User: The target is acylphosphatase from Desulfovibrionaceae: MLSYTCVVEGKVTGGNFQSWVQSTAQLLGLKGWVRNVADRKAEILLQGDAAKFTAFREHLLAEAPIVDRGEITCNTIEYDKVFDVFEIRG

The starting antibody Fv, numbered sequentially along each chain, is: VH: QVQLVQSGAEVKKPGASVKVSCKASGYINILDYIHWVRQAPGQGLEWMGYINLKYGRTKYNEKFKGKATMTSDTSASTAYMELSSLRSDDTAVYYCARLDELILDLLYWGQGTTVTVSS VL: DIVMTQSPSTLSASVGDRVTITCKASQSVDNYFAWYQQKPGKAPKLLISDASTLQSGVPSRFSGSGSGTEFTLTISSLQPDDFATYFCQQRRLLTITFGQGTKLEIK

Structure prediction before any mutation:
Amino acid sequence: MLSYTCVVEGKVTGGNFQSWVQSTAQLLGLKGWVRNVADRKAEILLQGDAAKFTAFREHLLAEAPIVDRGEITCNTIEYDKVFDVFEIRG
Amino acid sequence: QVQLVQSGAEVKKPGASVKVSCKASGYINILDYIHWVRQAPGQGLEWMGYINLKYGRTKYNEKFKGKATMTSDTSASTAYMELSSLRSDDTAVYYCARLDELILDLLYWGQGTTVTVSS
Amino acid sequence: DIVMTQSPSTLSASVGDRVTITCKASQSVDNYFAWYQQKPGKAPKLLISDASTLQSGVPSRFSGSGSGTEFTLTISSLQPDDFATYFCQQRRLLTITFGQGTKLEIK
Repeated sequence: MLSYTCVVEGKVTGGNFQSWVQSTAQLLGLKGWVRNVADRKAEILLQGDAAKFTAFREHLLAEAPIVDRGEITCNTIEYDKVFDVFEIRG
Repeated sequence: QVQLVQSGAEVKKPGASVKVSCKASGYINILDYIHWVRQAPGQGLEWMGYINLKYGRTKYNEKFKGKATMTSDTSASTAYMELSSLRSDDTAVYYCARLDELILDLLYWGQGTTVTVSS
Repeated sequence: DIVMTQSPSTLSASVGDRVTITCKASQSVDNYFAWYQQKPGKAPKLLISDASTLQSGVPSRFSGSGSGTEFTLTISSLQPDDFATYFCQQRRLLTITFGQGTKLEIK
């Protein structure tokens, strides 16, 4: 199982961005969390196999509900904790 | 197993409109994208756009904006495509196809609907 | 827009032949690329996803390779069931462009 981060730039507050991320990750069988770190910045942690992450990233880039979207950058990372759900964190 | 069943063949006169339906079997989720693809006689495949069945959001190939209108009825698990102001060069087979949310390619296809436009 | 160009447009071959069909993209599509087979009167069938991943039920004589802008479909030993039209496809950001098709005919 691999871990990934995505940093999302754009207006992620005031809408359904976090719930969309959670629902999409759940449907694809990915675990982890999403949090809004500023009005125009969110962080997503994802855990699952590479195929599931690749699908998530493509859905994110194509359909995520982000107003005035900026860059979205994803990286593979090493992460000590293993998650058993996908949760929304602040 | 996902199945897509399309409405039957249509014969129309120039200037008329036609509405093709595509009923999906199985459950609807936020990643159920129905794509529309046309194939004129003896020609290749042309992507027309997609609709998300749950939310009704659409994306169109620019070539078909103003010609095609895609809608959905989530409770009926059905996507629709309406073609307006029909011309003879709209004569084609129109397919719906479902995006697989993990593979991201068109794994499930309807049987096609032949639309013939003739005077 | 991304343009997908297949070659050849028509390919004549015999049962048992090894054939190769190529597809070039006007810009990189990474591995967001698929091959489809279509027989007369039927809907297209997905053969290969992600440039090289064979779909369930597709015979192992089919293979795909390539990334970025250049892709190939290879059939290692043609069978009678393989005479059909083949389409390449890119699908970056869930938007699709098909190649113009390659008709594989019996010689």

Reply: Every structure and outcome here is a computational prediction, and none comes from an experiment.

User: The first mutant has Y to R at heavy position 55 and Y to K at light position 32. Heavy Y55 has no stable contact, while light Y32 rests against target E58. Is it predicted to bind less well than the start?

Reply: No, better binding is predicted, and this becomes the current lead. Light K32 stays against target E58 and adds a salt bridge, while heavy R55 grazes target W20, E63 and P65. Heavy I30 loses target T24, and light L93 loses its backbone hydrogen bond to E58. Positive charges near two target glutamates probably help, though neither mutation can be credited alone.

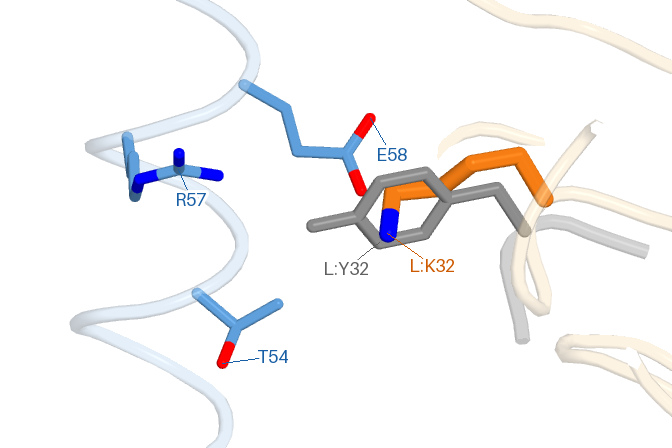
Y to K at light position 32 beside target T54, R57 and E58, with the old side chain gray, the new one orange and target residues blue. Only one of the repeated predictions is pictured each time, with dashes for its possible hydrogen bonds; the description keeps to bonds found in a majority of the models.

User: Heavy L31 sits against target T24, L27, L28 and H59. Does L to T at this position favour predicted binding or disfavour it?

Reply: It strongly disfavours predicted binding, and the antibody cannot be placed reliably. Threonine is probably too short and polar to fill this largely hydrophobic patch.

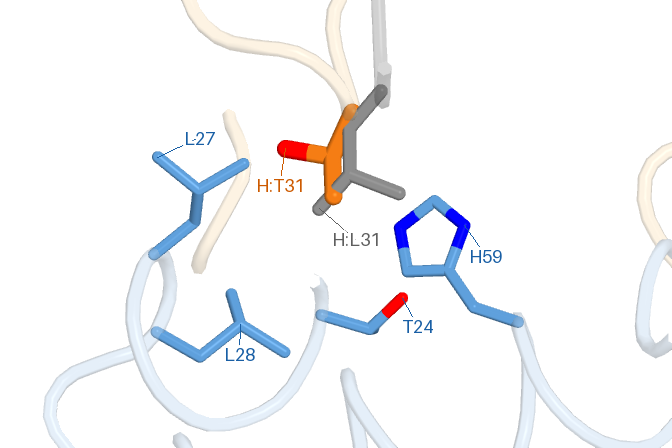
L to T at heavy position 31, with target T24, L27, L28 and H59.

User: Take I to P at heavy position 30 with K to Y at light position 32. Heavy I30 touches target S23 and L27, and light K32 pairs with target E58. Would this mutant be expected to outcompete the current lead?

Reply: No, it is predicted to lose by a wide margin, with no dependable binding arrangement. Tyrosine cannot form the salt bridge, and proline may distort the first heavy-chain loop, but their effects cannot be separated.

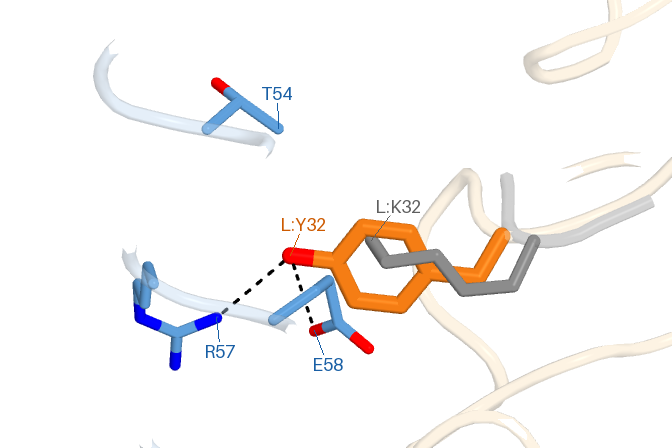
K to Y at light position 32, with target T54, R57 and E58.

User: Consider three heavy mutations: I to M at position 30, Y to N at position 33 and R to V at position 55. I30 touches target S23 and L27, Y33 lies against target H59 and E63, and R55 grazes target W20, E63 and P65. Is weaker binding expected?

Reply: Yes, much weaker binding is expected. Heavy M30 touches target W20 and S23, heavy N33 hydrogen-bonds to E63, and heavy V55 makes no lasting contact. Heavy Y50 also stops packing against E63. The new bond may not repay the lost hydrophobic surface and positive charge around that glutamate.

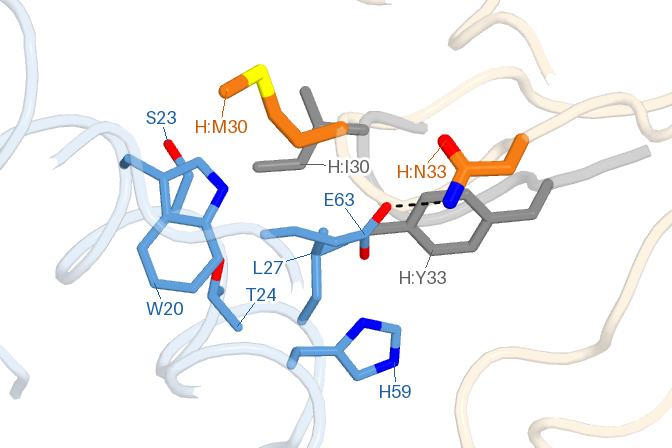
I to M at heavy position 30 and Y to N at heavy position 33, with target W20, S23, L27, H59 and E63.

User: Light F33 has no consistent contact with the target. Does F to L at this position help predicted binding or hinder it?

Reply: It helps predicted binding, so the mutation joins the current lead. Light L33 makes no consistent contact either, but heavy I30 regains target T24 and light L93 reaches target A62. The effect may be indirect, through how the loops settle, though the contacts do not establish a cause.

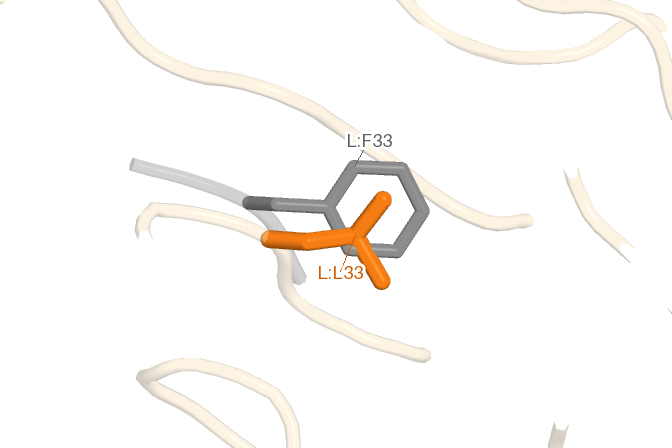
F to L at light position 33, with no target residue close enough to draw.

User: Heavy Y33 lies against target H59 and E63. Would a mutant with Y to E there be expected to outcompete the current lead?

Reply: No, it is predicted to fall far behind, and its placement is uncertain. A negative charge so near target E63 is likely to be repelled.

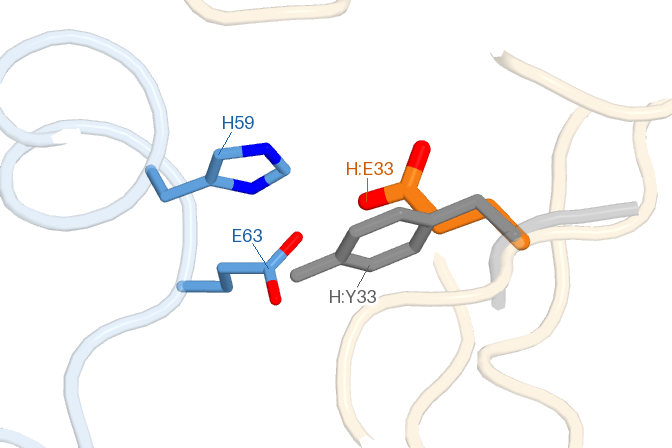
Y to E at heavy position 33, with target H59 and E63.

User: Light L93, in the third light-chain loop, touches target L61 and A62. Is L to W at this position predicted to weaken binding?

Reply: Yes, weaker binding is predicted. Light W93 keeps target L61 but gives up A62, while heavy L102 gains target L28. The bulky ring probably fits this spot less well than leucine.

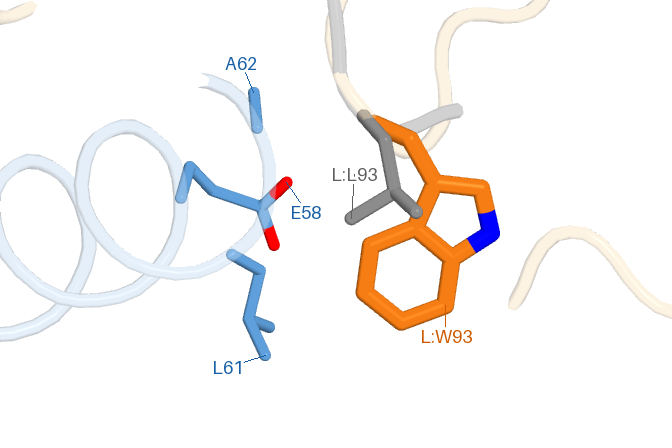
L to W at light position 93, with target E58, L61 and A62.

User: Next come Y to L at heavy position 33, E to P at heavy position 101 and R to Y at light position 91. Heavy Y33 touches target H59 and E63. Heavy E101 touches target L28 and hydrogen-bonds to H59 through its backbone, while light R91 has no stable contact. Does the combination favour predicted binding or disfavour it?

Reply: It favours predicted binding, and all three enter the current lead. Heavy L33 only brushes target E63, heavy P101 keeps the H59 bond but leaves L28, and light Y91 rests against target E58. Hydrogen bonds appear from heavy N52 to target E63, from heavy R57 to the backbone of target A62, and from the light L93 backbone to target E58. Heavy I30 loses target T24, and light L93 loses A62. Proline may steady the third heavy-chain loop while removing a negative charge near an acidic surface, but no single mutation can take the credit.

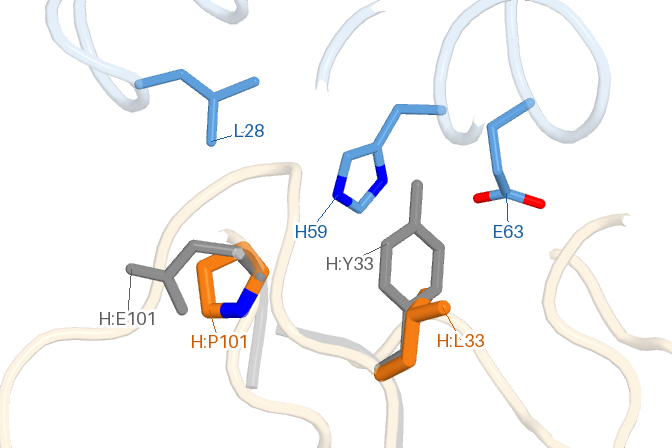
E to P at heavy position 101 and Y to L at heavy position 33, with target L28, H59 and E63.

User: Take R to E at heavy position 57 and P to W at heavy position 101. Heavy R57 packs against target E63, forms a salt bridge with it and bonds to the A62 backbone. Heavy P101 has its backbone bond to target H59. Is this mutant predicted to outcompete the current lead?

Reply: No, it is predicted to lose badly. The antibody docks differently, with heavy W101 against target L28 and A55, and heavy E57 making no lasting contact. Charge reversal beside target E63 and added bulk could both drive the shift.

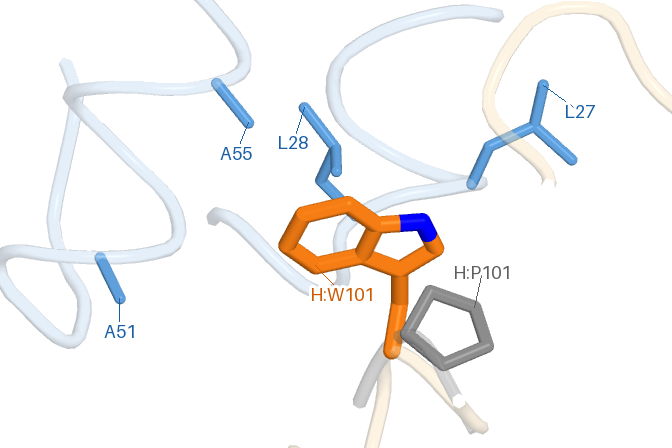
P to W at heavy position 101, with the old binder overlaid on the new pose beside target L27, L28, A51 and A55.

User: What about P to V at heavy position 101 alone, where the backbone bonds to target H59? Is weaker binding expected?

Reply: Yes, it is expected to bind less well. Heavy V101 keeps that bond and adds contact with target L27 and L28. However, heavy L31 loses L28, light Y91 leaves target E58, and light L94 loses a backbone bond to E58. Proline may hold the loop in a shape that better suits these neighbours.

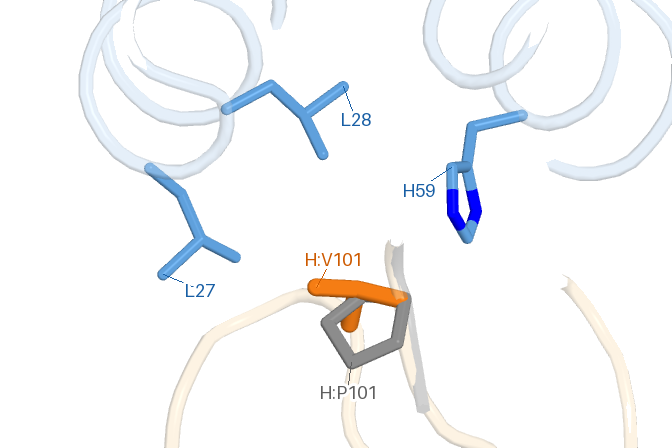
P to V at heavy position 101, with target L27, L28 and H59.

User: Consider N to T at heavy position 52, L to Q at light position 93 and L to I at light position 94. Heavy N52 hydrogen-bonds to target E63. Both light leucines bond to target E58 through their backbones, with L93 touching target L61 and L94 touching target E58, H59 and A62. Does this help predicted binding or hinder it?

Reply: It greatly hinders predicted binding, and no reliable complex emerges. Threonine may not reach target E63, glutamine is more polar than leucine, and isoleucine branches closer to the backbone. Any of these could contribute.

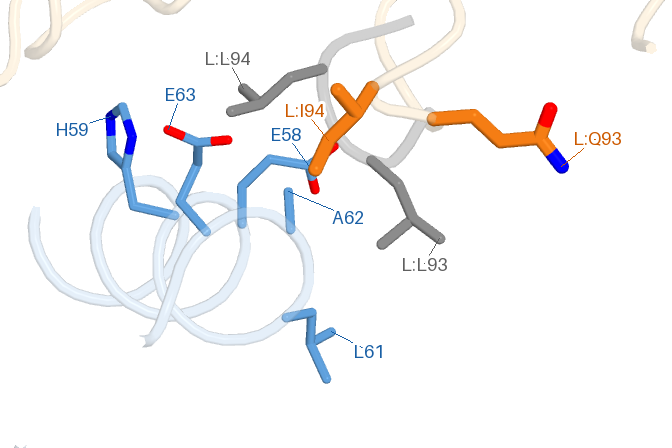
L to I at light position 94 and L to Q at light position 93, overlaid on the earlier pose with target E58, H59, L61, A62 and E63.

User: Another mutant has heavy mutations L to H at position 31, Y to V at position 50 and P to M at position 101. L31 touches target T24, L27, L28 and H59, Y50 packs against and hydrogen-bonds to target E63, and P101 bonds to target H59. Would it be expected to beat the current lead?

Reply: No, it is predicted to trail far behind, without a trustworthy placement. Histidine may suit the hydrophobic patch poorly, valine lacks tyrosine's hydroxyl, and methionine may loosen the loop. Their shares are unknown.

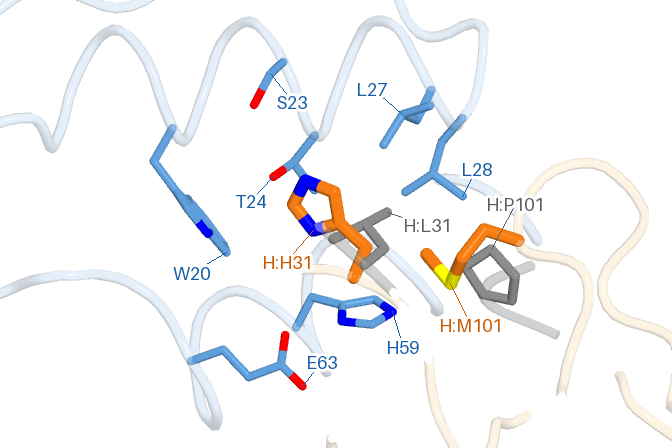
L to H at heavy position 31 and P to M at heavy position 101, with target residues including T24, L27, L28 and H59.

User: Take N to M at heavy position 52 with L to I at light position 93. Heavy N52 bonds to target E63, while light L93 touches target L61 and bonds to E58. Is weaker binding predicted?

Reply: Yes, far weaker binding is predicted, and the docking is unreliable. Methionine cannot replace asparagine's hydrogen bond, and isoleucine may disturb the backbone facing target E58. Either or both could be responsible.

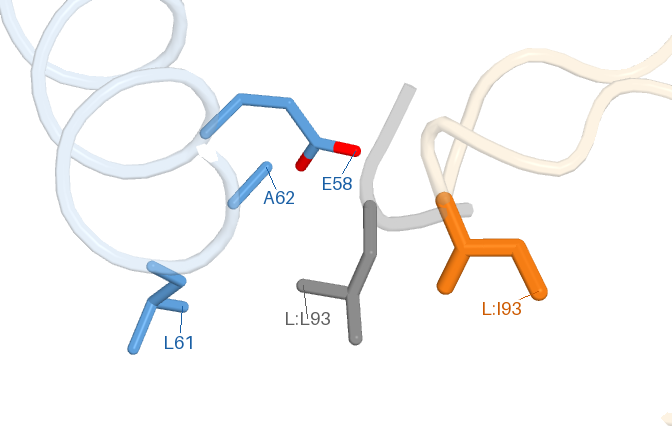
L to I at light position 93, overlaid on the earlier pose with target E58, L61 and A62.

User: Heavy L33 only brushes target E63. Does L to N at this position favour predicted binding or disfavour it?

Reply: It sharply disfavours predicted binding. Heavy N33 hydrogen-bonds to target E63, and light L94 gains contact with that glutamate, but heavy R55 and R57 both lose the salt bridges they make to it in the current lead. The new bond seems to displace more valuable ones.

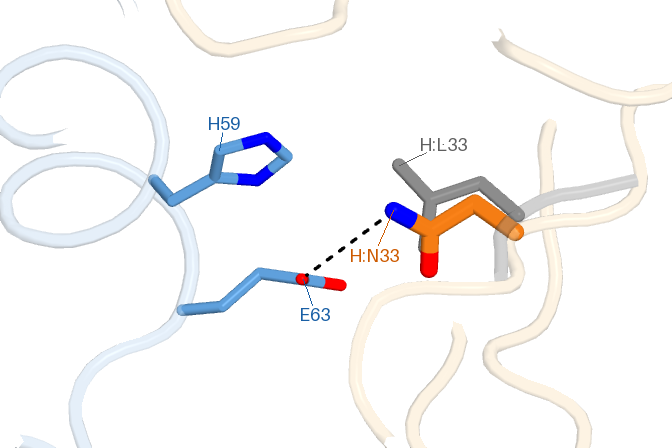
L to N at heavy position 33, with target H59 and E63.

User: Consider L to Y at heavy position 104 and L to N at light position 94. Heavy L104 touches target A55, E58 and H59. Light L94 touches target E58, H59 and A62 and bonds to E58. Is this mutant expected to outcompete the current lead?

Reply: No, a large loss is expected. Heavy Y104 keeps target E58 and H59 but loses A55, and light N94 retains only A62. Light Y91 and L93 also lose their hold on E58. The leucines probably fit this target helix better than a larger ring and a polar amide do together.

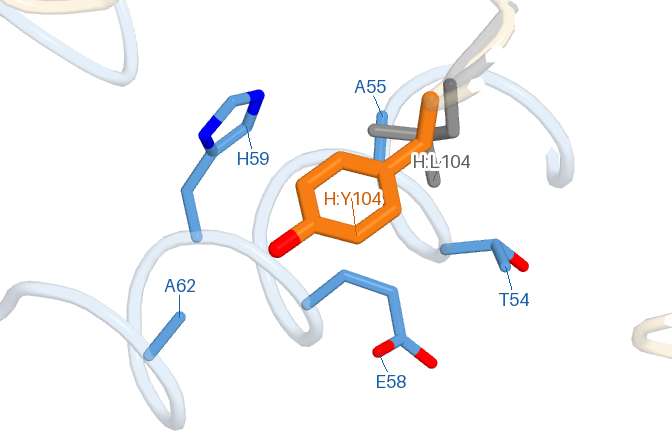
L to Y at heavy position 104, with target T54, A55, E58, H59 and A62.

User: Next are R to L at heavy position 55 and P to E at heavy position 101. R55 forms a salt bridge with target E63 and bonds to its backbone, while P101 bonds to target H59. Is weaker binding expected?

Reply: Yes, much weaker binding is expected. Heavy L55 has no stable contact, while heavy E101 keeps the H59 bond and touches target L28. Heavy I30 loses target W20, light Y91 leaves target E58, and light L94 loses its bond to E58. Removing a positive charge while adding a negative one probably suits this acidic site poorly.

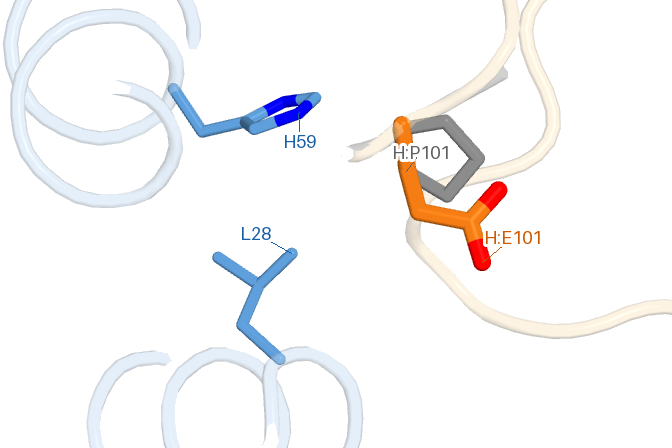
P to E at heavy position 101, with target L28 and H59.

User: Take L to V at heavy position 31 and L to M at heavy position 102. L31 touches target T24, L27, L28 and H59, and L102 touches target K52. Does the pair help predicted binding or hinder it?

Reply: It severely hinders predicted binding, leaving no dependable arrangement. Valine is hydrophobic but may lack leucine's reach, which fits the threonine result, although the methionine could also contribute.

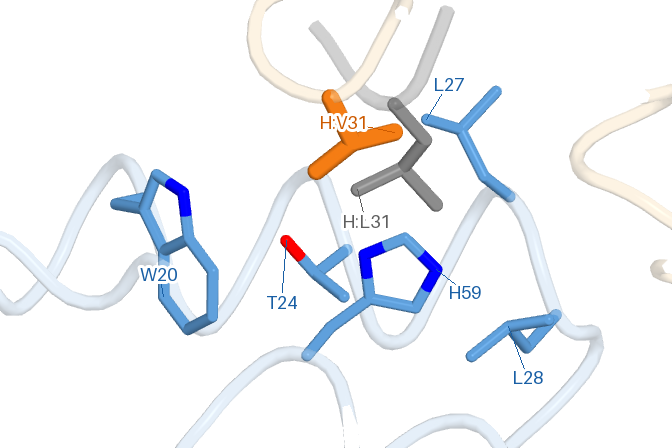
L to V at heavy position 31, with target W20, T24, L27, L28 and H59.

User: Heavy I30 now rests against target W20 and S23. Would a mutant with I to L there be expected to outcompete the current lead?

Reply: No, it is predicted to lose. Heavy L30 touches the same residues, yet light L94 loses both its packing and its backbone bond to target E58. The local contacts do not explain this distant effect.

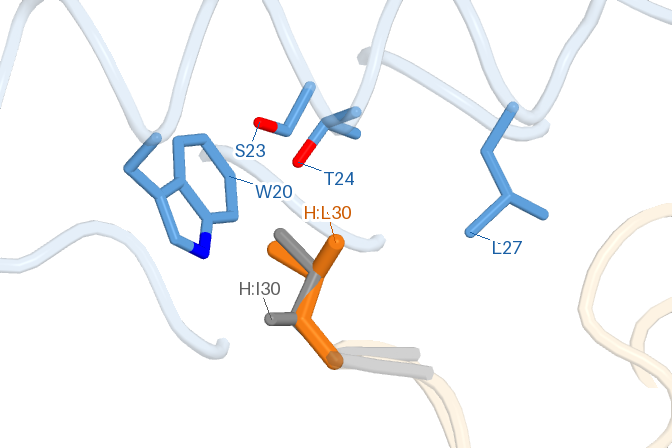
I to L at heavy position 30, with target W20, S23, T24 and L27.

User: Which design ranks best overall?

Reply: The one carrying heavy L33, R55 and P101 with light K32, L33 and Y91. It is predicted to bind far better than the start, with a confidently modelled interface. Its sequence is: VH: QVQLVQSGAEVKKPGASVKVSCKASGYINILDLIHWVRQAPGQGLEWMGYINLKRGRTKYNEKFKGKATMTSDTSASTAYMELSSLRSDDTAVYYCARLDPLILDLLYWGQGTTVTVSS VL: DIVMTQSPSTLSASVGDRVTITCKASQSVDNKLAWYQQKPGKAPKLLISDASTLQSGVPSRFSGSGSGTEFTLTISSLQPDDFATYFCQQYRLLTITFGQGTKLEIK

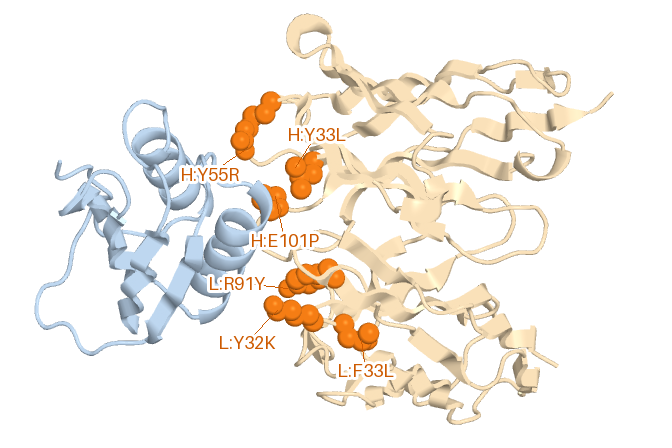
The whole final complex, with the target pale blue, the binder pale orange and side chains that differ from the start as orange spheres.

User: What does this target want from a binder?

Reply: The predictions favour closely fitting aliphatic side chains against its helices: leucine at heavy 31 for target T24, L27, L28 and H59, isoleucine at heavy 30, and leucines at heavy 104, light 93 and light 94 along target A55 to A62.

They also favour positive charges and hydrogen-bond donors around two target glutamates. E63 is held by heavy Y50, N52, R55 and R57, and E58 by light K32 and the backbones of light L93 and L94, with light Y91 packed alongside. Proline is preferred at heavy 101, where the backbone bonds to target H59, and leucine at light 33 helps without a direct contact.

The predictions argue against shorter or polar residues at heavy 31, asparagine or glutamate at heavy 33, tryptophan at light 93, and added negative charge near the target glutamates. Preferences seen only in combined mutants are less certain, and a new contact is worth little if it disrupts those already around E58 and E63.